Refining a nanobody against a STAS/SEC14 domain protein

The target is a STAS/SEC14 domain-containing protein from the Patescibacteria group, or possibly one domain of it.

Target sequence: MSKDDKNLDIKVGAGNILNLTIAGDISGSNMAKLTEWIQEVKQSILDLHKKTGDRVLCLVDITGLEKYDPEAITILADMMKENEPHIKKTATFGGSKYVVLAEDVVVALSGRKNLKGFEKKEKALAWLNGEDEAAEADPEVEL

Starting binder, a nanobody of 113 residues: DVQLQASGGGSVQAGGSLRLSCVASQNLSSAFFLGWYRQVPGSQRERVALIFLDRTVYAGSVEGRFTISRDNAKNSIYLQMNNLKPEDSAVYYCRAAIEGDYWGQGTQVTVSS

Here is the predicted structure of the unmutated complex.
Amino acid sequence: MSKDDKNLDIKVGAGNILNLTIAGDISGSNMAKLTEWIQEVKQSILDLHKKTGDRVLCLVDITGLEKYDPEAITILADMMKENEPHIKKTATFGGSKYVVLAEDVVVALSGRKNLKGFEKKEKALAWLNGEDEAAEADPEVEL
Amino acid sequence: DVQLQASGGGSVQAGGSLRLSCVASQNLSSAFFLGWYRQVPGSQRERVALIFLDRTVYAGSVEGRFTISRDNAKNSIYLQMNNLKPEDSAVYYCRAAIEGDYWGQGTQVTVSS
Repeated sequence: MSKDDKNLDIKVGAGNILNLTIAGDISGSNMAKLTEWIQEVKQSILDLHKKTGDRVLCLVDITGLEKYDPEAITILADMMKENEPHIKKTATFGGSKYVVLAEDVVVALSGRKNLKGFEKKEKALAWLNGEDEAAEADPEVEL
Repeated sequence: DVQLQASGGGSVQAGGSLRLSCVASQNLSSAFFLGWYRQVPGSQRERVALIFLDRTVYAGSVEGRFTISRDNAKNSIYLQMNNLKPEDSAVYYCRAAIEGDYWGQGTQVTVSS
């Protein structure tokens, strides 16, 4: 339950989209809070998946992310990887240039192909709601 | 301010090998990210391999054929490329994050069939 300590937040929004916020300073002594928050995110995904019977759409607001330790990036990537079986798509938005490397690393380390970064919330939402409407033919498996 | 100098590119027949090198102007022992990317003209630069802290990740198209490594004593990052294919032809760029995010100037790899 948020006490309006706004840096690490979880809300279910319109369309049963899970809205996550990662903001502020996720380094040093704040790493314990990040680890606790990640467990709450995992539980929220499981609960929403059970409620809806569908894989979860996830929207992550990183507009306010100011500082991070490299270890925080590995922890977030592990979370993204671990949660993948219950996620249809994850879109992030709002990353600054100081966060761009972190986003690229999270995508790479998680191994997810359904995780994508956007500059603006509107484009992130559009992708979550629309870009998967085109059915893909059986793609060739890359070994 | 870190400068990265990439080298080791060249022309090779399919099935051959090349070793790319990237030398940094500063000590790499504190770098938390080291990577190789490649770009074909008209396409976006793509991630090939990276080392992030104690983890190593490869693009699926190169896994099992390419190996990224570091030698902190020589301030160097390497990409060993084996069993090269024509589709591996690209400009290869090294990248390092230390106090900032730095890129090498690129080295051309051309693989003929």

The site on the target is mostly helical. One stretch contributes Pro70, Ile73, Thr74 and Asp78, and another Leu101, Asp104, Val105, Ala108 and Leu109, making a largely hydrophobic surface with acidic side chains among the nonpolar ones. Numbering is sequential along each chain and follows no antibody scheme.

None of these binders has been made or tested; all structures and binding effects are predicted. Each mutant carries one replacement in the current lead, the best binder so far, which at first is the starting design.

Predicted binding by the Phe32→Thr mutant resembles that of the current lead. In CDR1, Phe32 lies against the target's Pro70 and Leu101. The smaller threonine keeps Pro70 and lets go of Leu101, which suggests that the ring's extra reach contributes little in this pose.

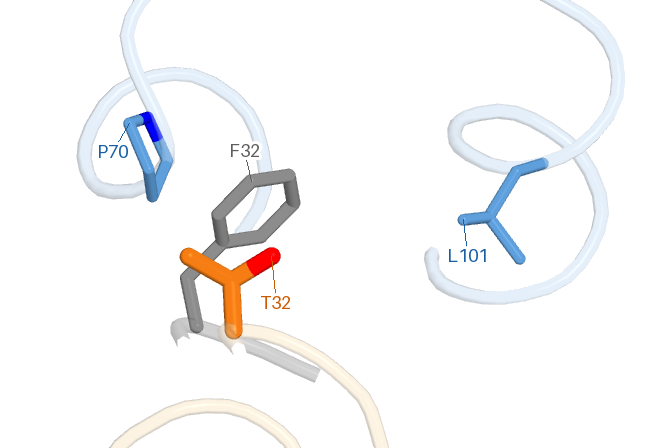
Phe32→Thr, with the old side chain in gray, the new one in orange, and the target's Pro70 and Leu101 in blue. Dashes in these pictures mark polar contacts in a single prediction; only those that persist from model to model count as bonds in the text.

Phe52→Ala appears, in the model, to impair binding. This CDR2 ring spans both helical stretches of the target, touching Pro70, Ile73, Thr74, Val105 and Leu109. Alanine reaches only Leu109 and probably leaves a gap. New contacts from binder Phe32 to target Tyr68, and from binder Asp101 to target Leu101, do not compensate.

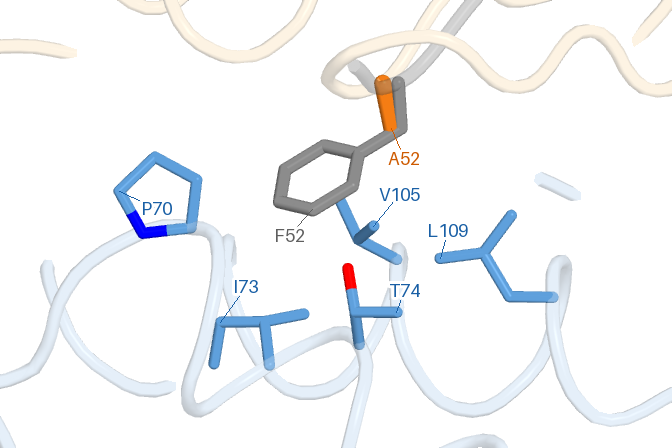
Phe52→Ala among the target's Pro70, Ile73, Thr74, Val105 and Leu109.

Introducing Phe33→Asp into CDR1 leaves predicted affinity about unchanged. Phenylalanine covers the target's Leu101 and Val105, whereas aspartate only grazes Val105. Binder Phe32 also loses Leu101, and binder Arg95 loses its salt bridge to target Asp104. The contacts do not explain why these losses are tolerated.

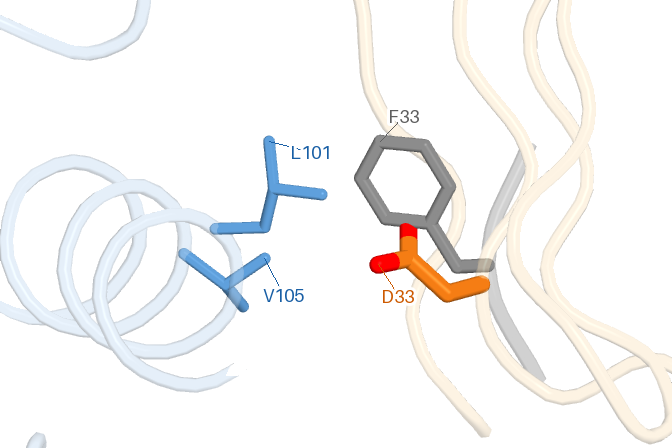
Phe33→Asp beside the target's Leu101 and Val105.

Computed affinity following Arg55→Pro turns out far lower. In CDR2, Arg55 forms a salt bridge with the target's Asp78 and leans on Thr74 and Leu109. The mutant cannot be placed reliably on the target. Proline removes both charge and reach and restricts the backbone, any of which could matter.

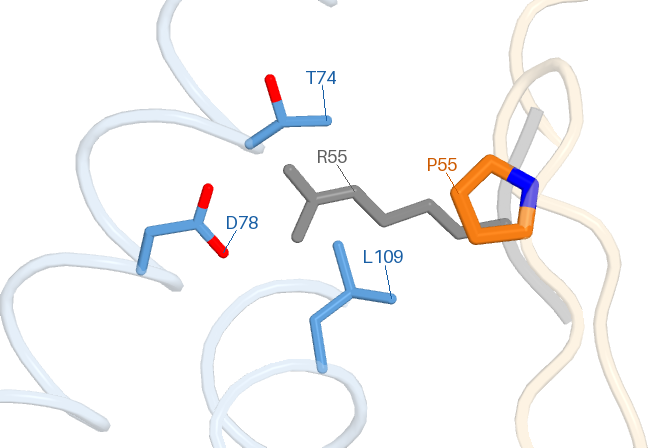
Arg55→Pro laid onto the earlier design's pose, with target Thr74, Asp78 and Leu109.

Carrying Phe33→Tyr, the nanobody is expected to bind much like the current lead. Tyrosine keeps an aromatic ring against the target's Leu101 and Val105, and its added hydroxyl brings no evident benefit. A tie does not displace the lead, so Phe33 stays.

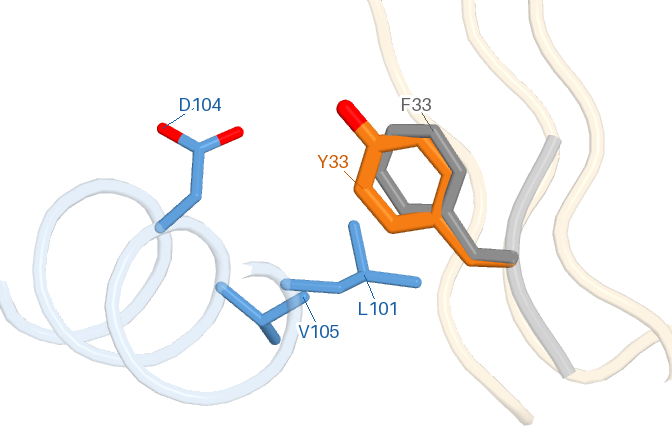
Phe33→Tyr, with the old binder laid onto the new pose, near target Leu101, Asp104 and Val105.

From what the model says, Phe52→His likely has little effect on binding. Histidine preserves the packing against the target's Pro70, Ile73, Val105 and Leu109, and forms hydrogen bonds to Thr74 and the backbone of Pro70. Elsewhere, binder Phe32 gains target Ile73 and binder Asp101 gains target Leu101. Set beside alanine, this suggests that filling the space with a ring matters, while the hydrogen bonds may only repay the cost of burying polar atoms.

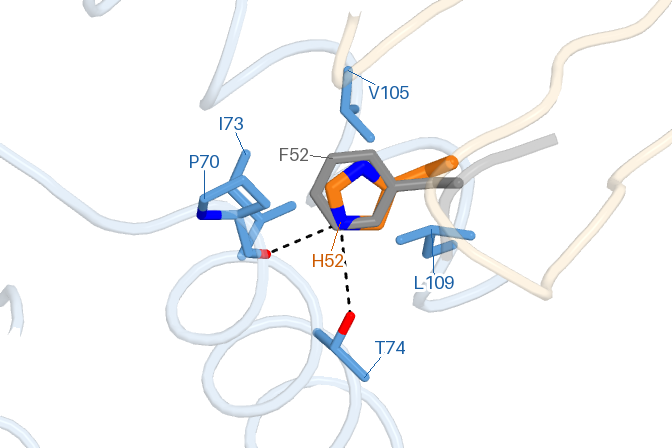
Phe52→His among the target's Pro70, Ile73, Thr74, Val105 and Leu109.

Predicted binding by the Arg55→Trp mutant trails that of the current lead by a wide margin. No dependable bound arrangement emerges. Tryptophan offers ample surface for the target's Thr74 and Leu109 but no charge for Asp78, so bulk alone seems a poor substitute for arginine.

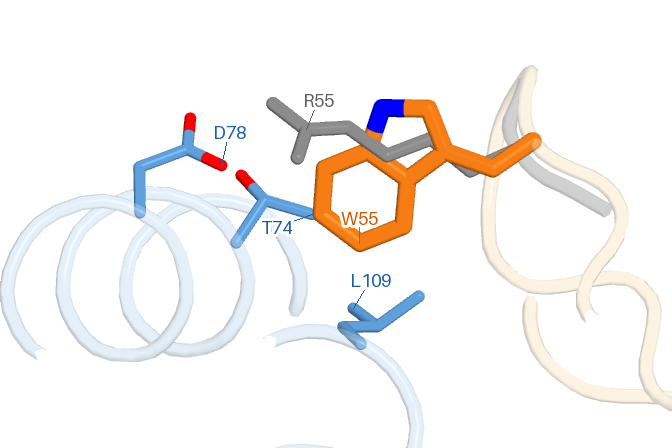
Arg55→Trp superimposed on the earlier design's pose, with target Thr74, Asp78 and Leu109.

Leu50→Lys appears to impair modelled binding severely. Leu50, in CDR2, only brushes the target's Ala108 and Leu109, yet with lysine the model cannot settle on a complex. A plausible reason is that a charge is costly to shield from water beside these nonpolar residues. Light contact does not mean that a position is free to vary.

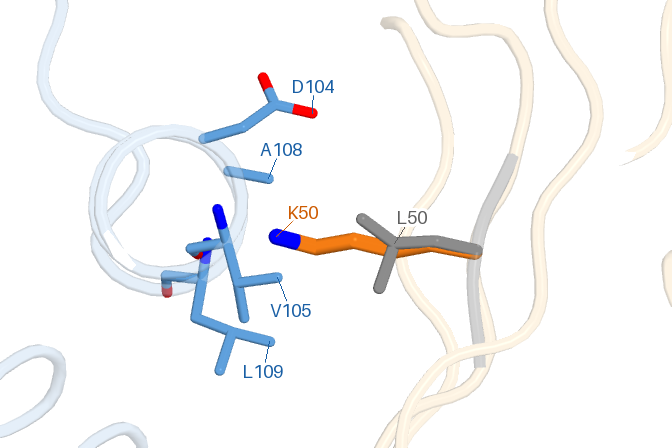
Leu50→Lys laid onto the earlier design's pose, with target Asp104, Val105, Ala108 and Leu109.

Introducing Arg55→Ser decreases predicted affinity. The short serine makes no lasting contact, giving up the salt bridge to target Asp78 and the packing against Thr74 and Leu109. The loosening seems to spread: binder Phe52 loses target Thr74 and binder Phe32 loses target Leu101, although the binder's Asp101 now touches that leucine.

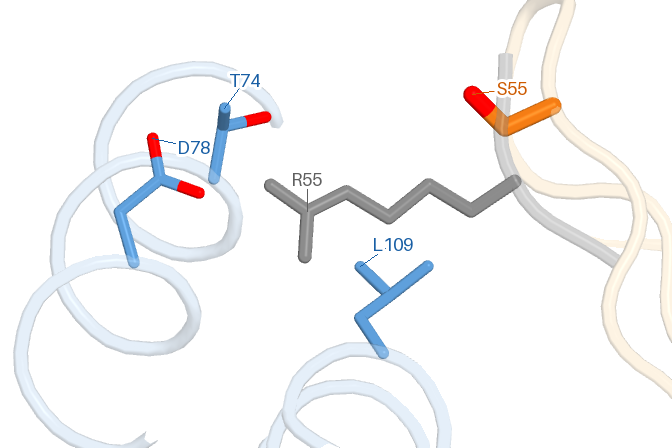
Arg55→Ser with the target's Thr74, Asp78 and Leu109.

Computed affinity following Val57→Ala turns out higher. In CDR2, valine rests on the target's Ala108 and Leu109, while alanine keeps only Ala108. The salt bridge from binder Arg95 to target Asp104 also drops out. Lost contacts do not explain a gain, though a smaller side chain may sit more easily against the helix. This mutant becomes the current lead.

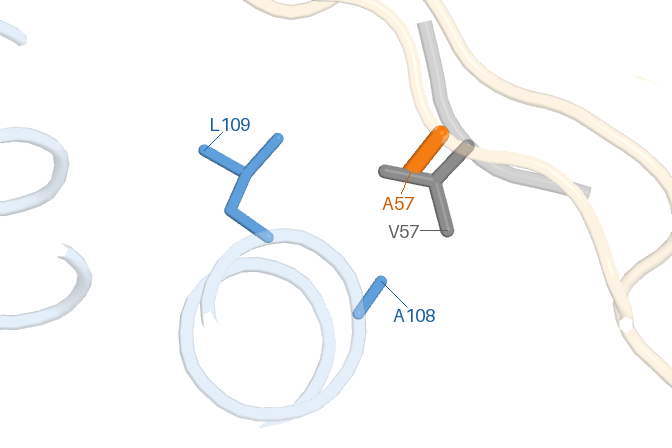
Val57→Ala beside the target's Ala108 and Leu109.

Carrying Arg55→Asn, the nanobody is expected to bind far more weakly than the current lead. Its position on the target becomes uncertain. Asparagine can form hydrogen bonds, but it is short and neutral, and so probably cannot reproduce arginine's pairing with target Asp78.

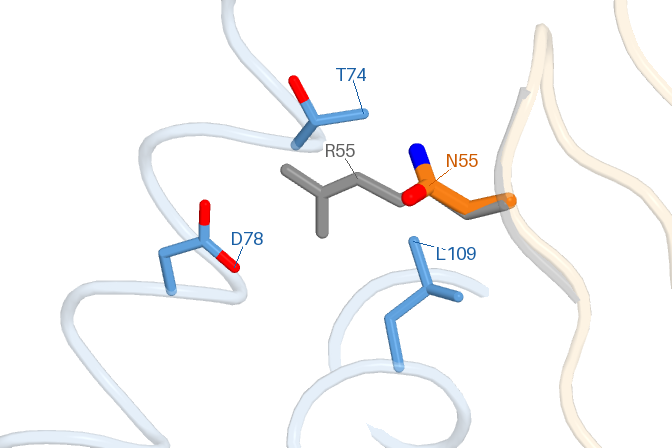
Arg55→Asn overlaid on the earlier design's pose, with target Thr74, Asp78 and Leu109.

According to the model, Gly100→Asn likely has no appreciable effect on binding. Neither residue at this CDR3 position holds a steady contact with the target, so the added amide presumably has nothing to engage. The lead keeps its glycine.

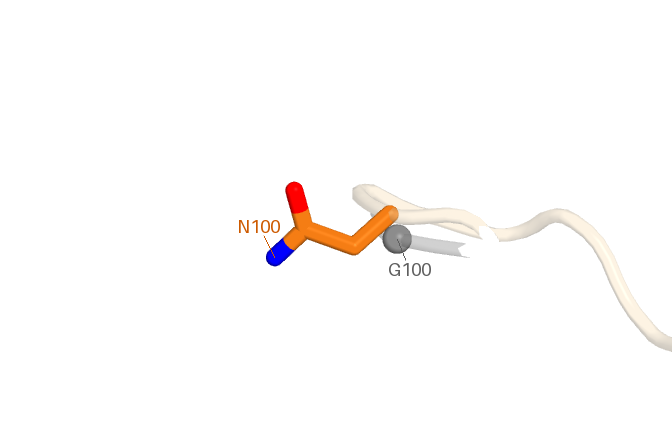
Gly100→Asn, with no target residue close enough to be drawn.

Predicted binding by the Phe32→Val mutant is on a par with that of the current lead. In this lead, Phe32 touches only the target's Pro70, and valine does the same. As with threonine, a small branched side chain seems sufficient for that contact, and Phe32 is retained.

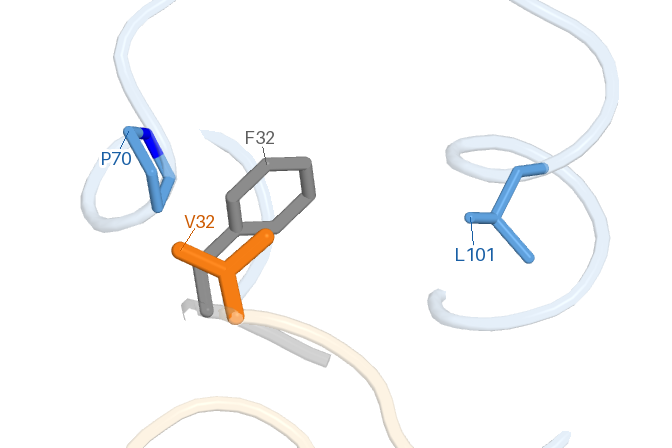
Phe32→Val near the target's Pro70 and Leu101.

Leu53→Ile appears to weaken modelled binding. Leu53, in CDR2, lies against the target's Pro70 and Glu71. Isoleucine keeps only Pro70, and the neighbouring binder residue Phe52 loses target Thr74. The two side chains are equal in size, so branching closer to the backbone may be what fits poorly.

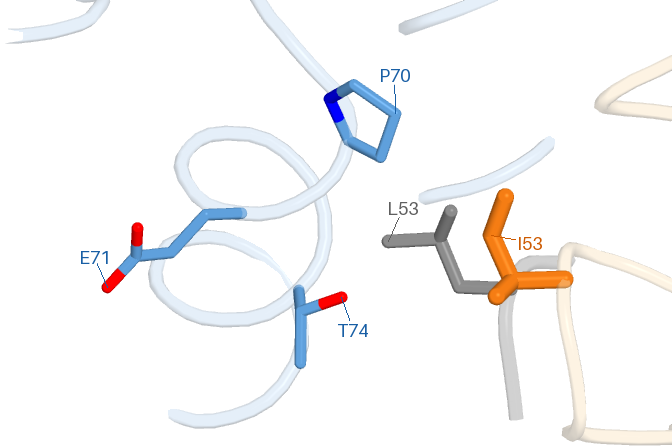
Leu53→Ile with the target's Pro70, Glu71 and Thr74.

Introducing Arg55→Leu sharply decreases predicted affinity. No trustworthy complex is found. Leucine might mimic the nonpolar stem that arginine lays against target Thr74 and Leu109, but it offers Asp78 nothing. Every replacement tried here sacrifices the long, positively charged side chain, which is the likeliest common cause.

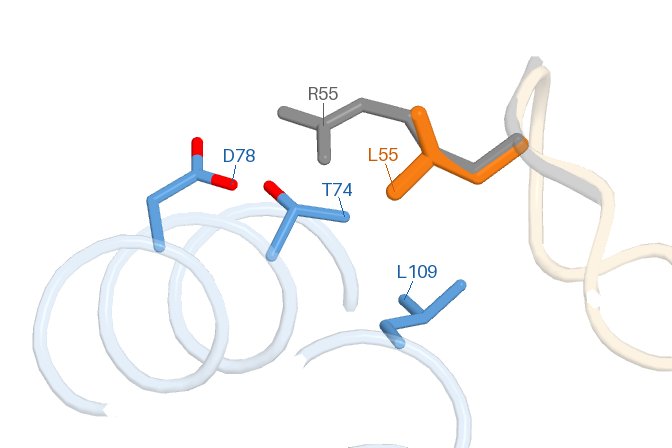
Arg55→Leu laid onto the earlier design's pose, with target Thr74, Asp78 and Leu109.

Computed affinity following Leu53→Gln comes out higher. Glutamine keeps target Pro70 and releases Glu71, and the nanobody shifts on the site. Binder Phe32 leaves Pro70 for the target's Tyr68, Ala102 and Val105, while framework Tyr37 loses its hydrogen bond to target Asp104 and binder Phe52 loses target Thr74. Isoleucine also gives up Glu71 and Thr74, so the benefit plausibly comes from the new pose and its hydrophobic packing. Gln53 joins Ala57 in the current lead.

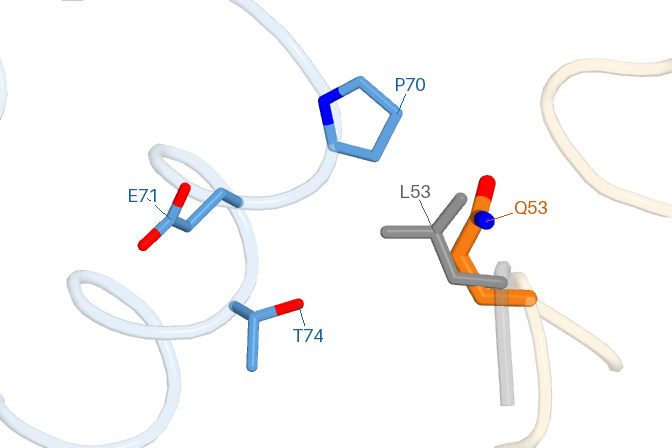
Leu53→Gln with the target's Pro70, Glu71 and Thr74.

Carrying Phe32→Leu, the nanobody is predicted to be a stronger binder than the current lead. In the shifted pose, Phe32 meets the target's Tyr68, Leu101, Ala102 and Val105, whereas leucine settles against Ile73 and Leu101. Its shape may fit better between the helical stretches. Threonine and valine were tried before the shift, so they are not directly comparable. Leu32 is carried forward.

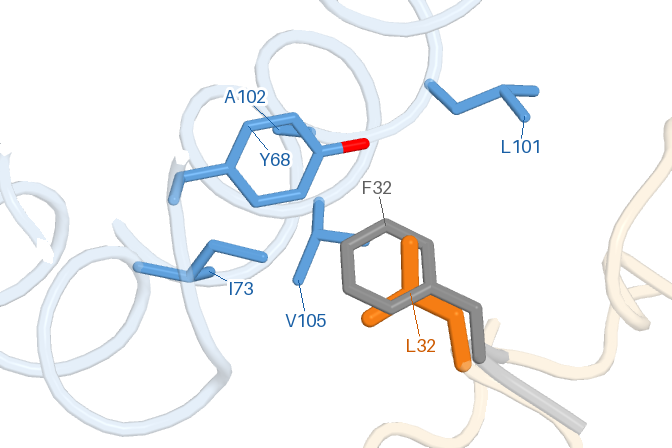
Phe32→Leu among the target's Tyr68, Ile73, Leu101, Ala102 and Val105.

From what the model says, Arg95→Lys likely diminishes binding greatly. In the current lead, this CDR3 arginine again forms a salt bridge with target Asp104, and lysine preserves it. However, binder Leu50 loses target Ala108 and binder Asp101 loses target Leu101. Arginine's broad, flat tip may support the surrounding packing, although the contacts hardly account for so large a drop. Arg95 stays.

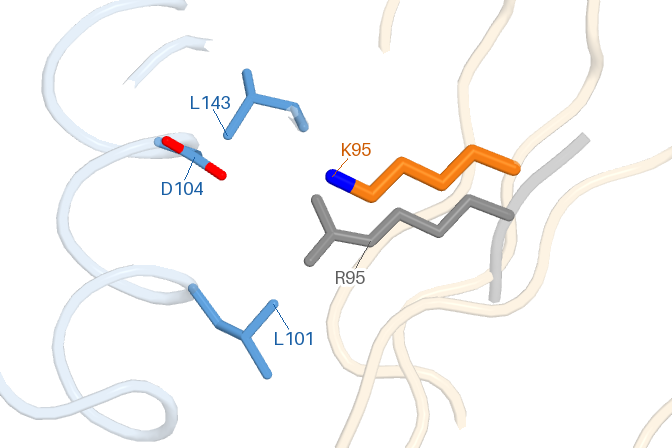
Arg95→Lys with the target's Leu101, Asp104 and Leu143.

The best design overall combines Val57→Ala, Leu53→Gln and Phe32→Leu. It is predicted to bind far better than the starting nanobody, and its interface is modelled with confidence.

Final sequence: DVQLQASGGGSVQAGGSLRLSCVASQNLSSALFLGWYRQVPGSQRERVALIFQDRTAYAGSVEGRFTISRDNAKNSIYLQMNNLKPEDSAVYYCRAAIEGDYWGQGTQVTVSS

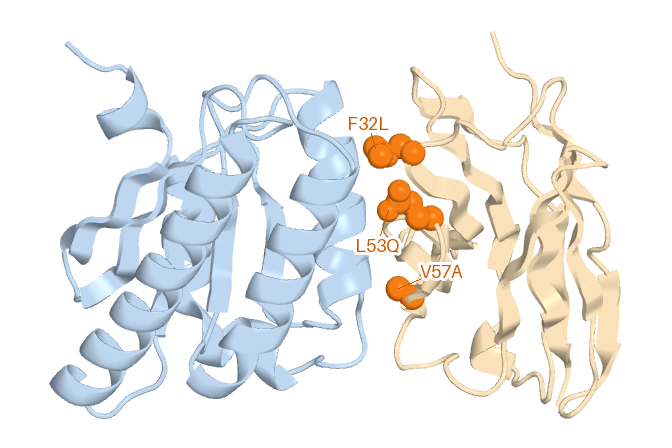
The whole final complex, with the target in pale blue, the binder in pale orange, and side chains that differ from the start as orange spheres.

The predictions favor a binder that covers the target's hydrophobic helical surface and meets its acidic residues with arginine. Binder Arg55 pairs with target Asp78 while resting on Leu109, and binder Arg95 pairs with target Asp104. Binder position 52 calls for a ring, phenylalanine or histidine, across the target's Pro70, Ile73, Val105 and Leu109, with the binder's nonpolar Leu50 alongside on Val105 and Ala108.

Around that core, the predictions favor a small alanine at binder position 57, glutamine at 53 and, in the pose that accompanies glutamine, leucine at 32 against target Ile73 and Leu101. Binder positions 33 and 100 accept the replacements tried without gain. The changes to avoid are a neutral residue at 55, lysine at 50 or 95, alanine at 52 and isoleucine at 53. Even a replacement that preserves charge or size can lower predicted affinity at this site.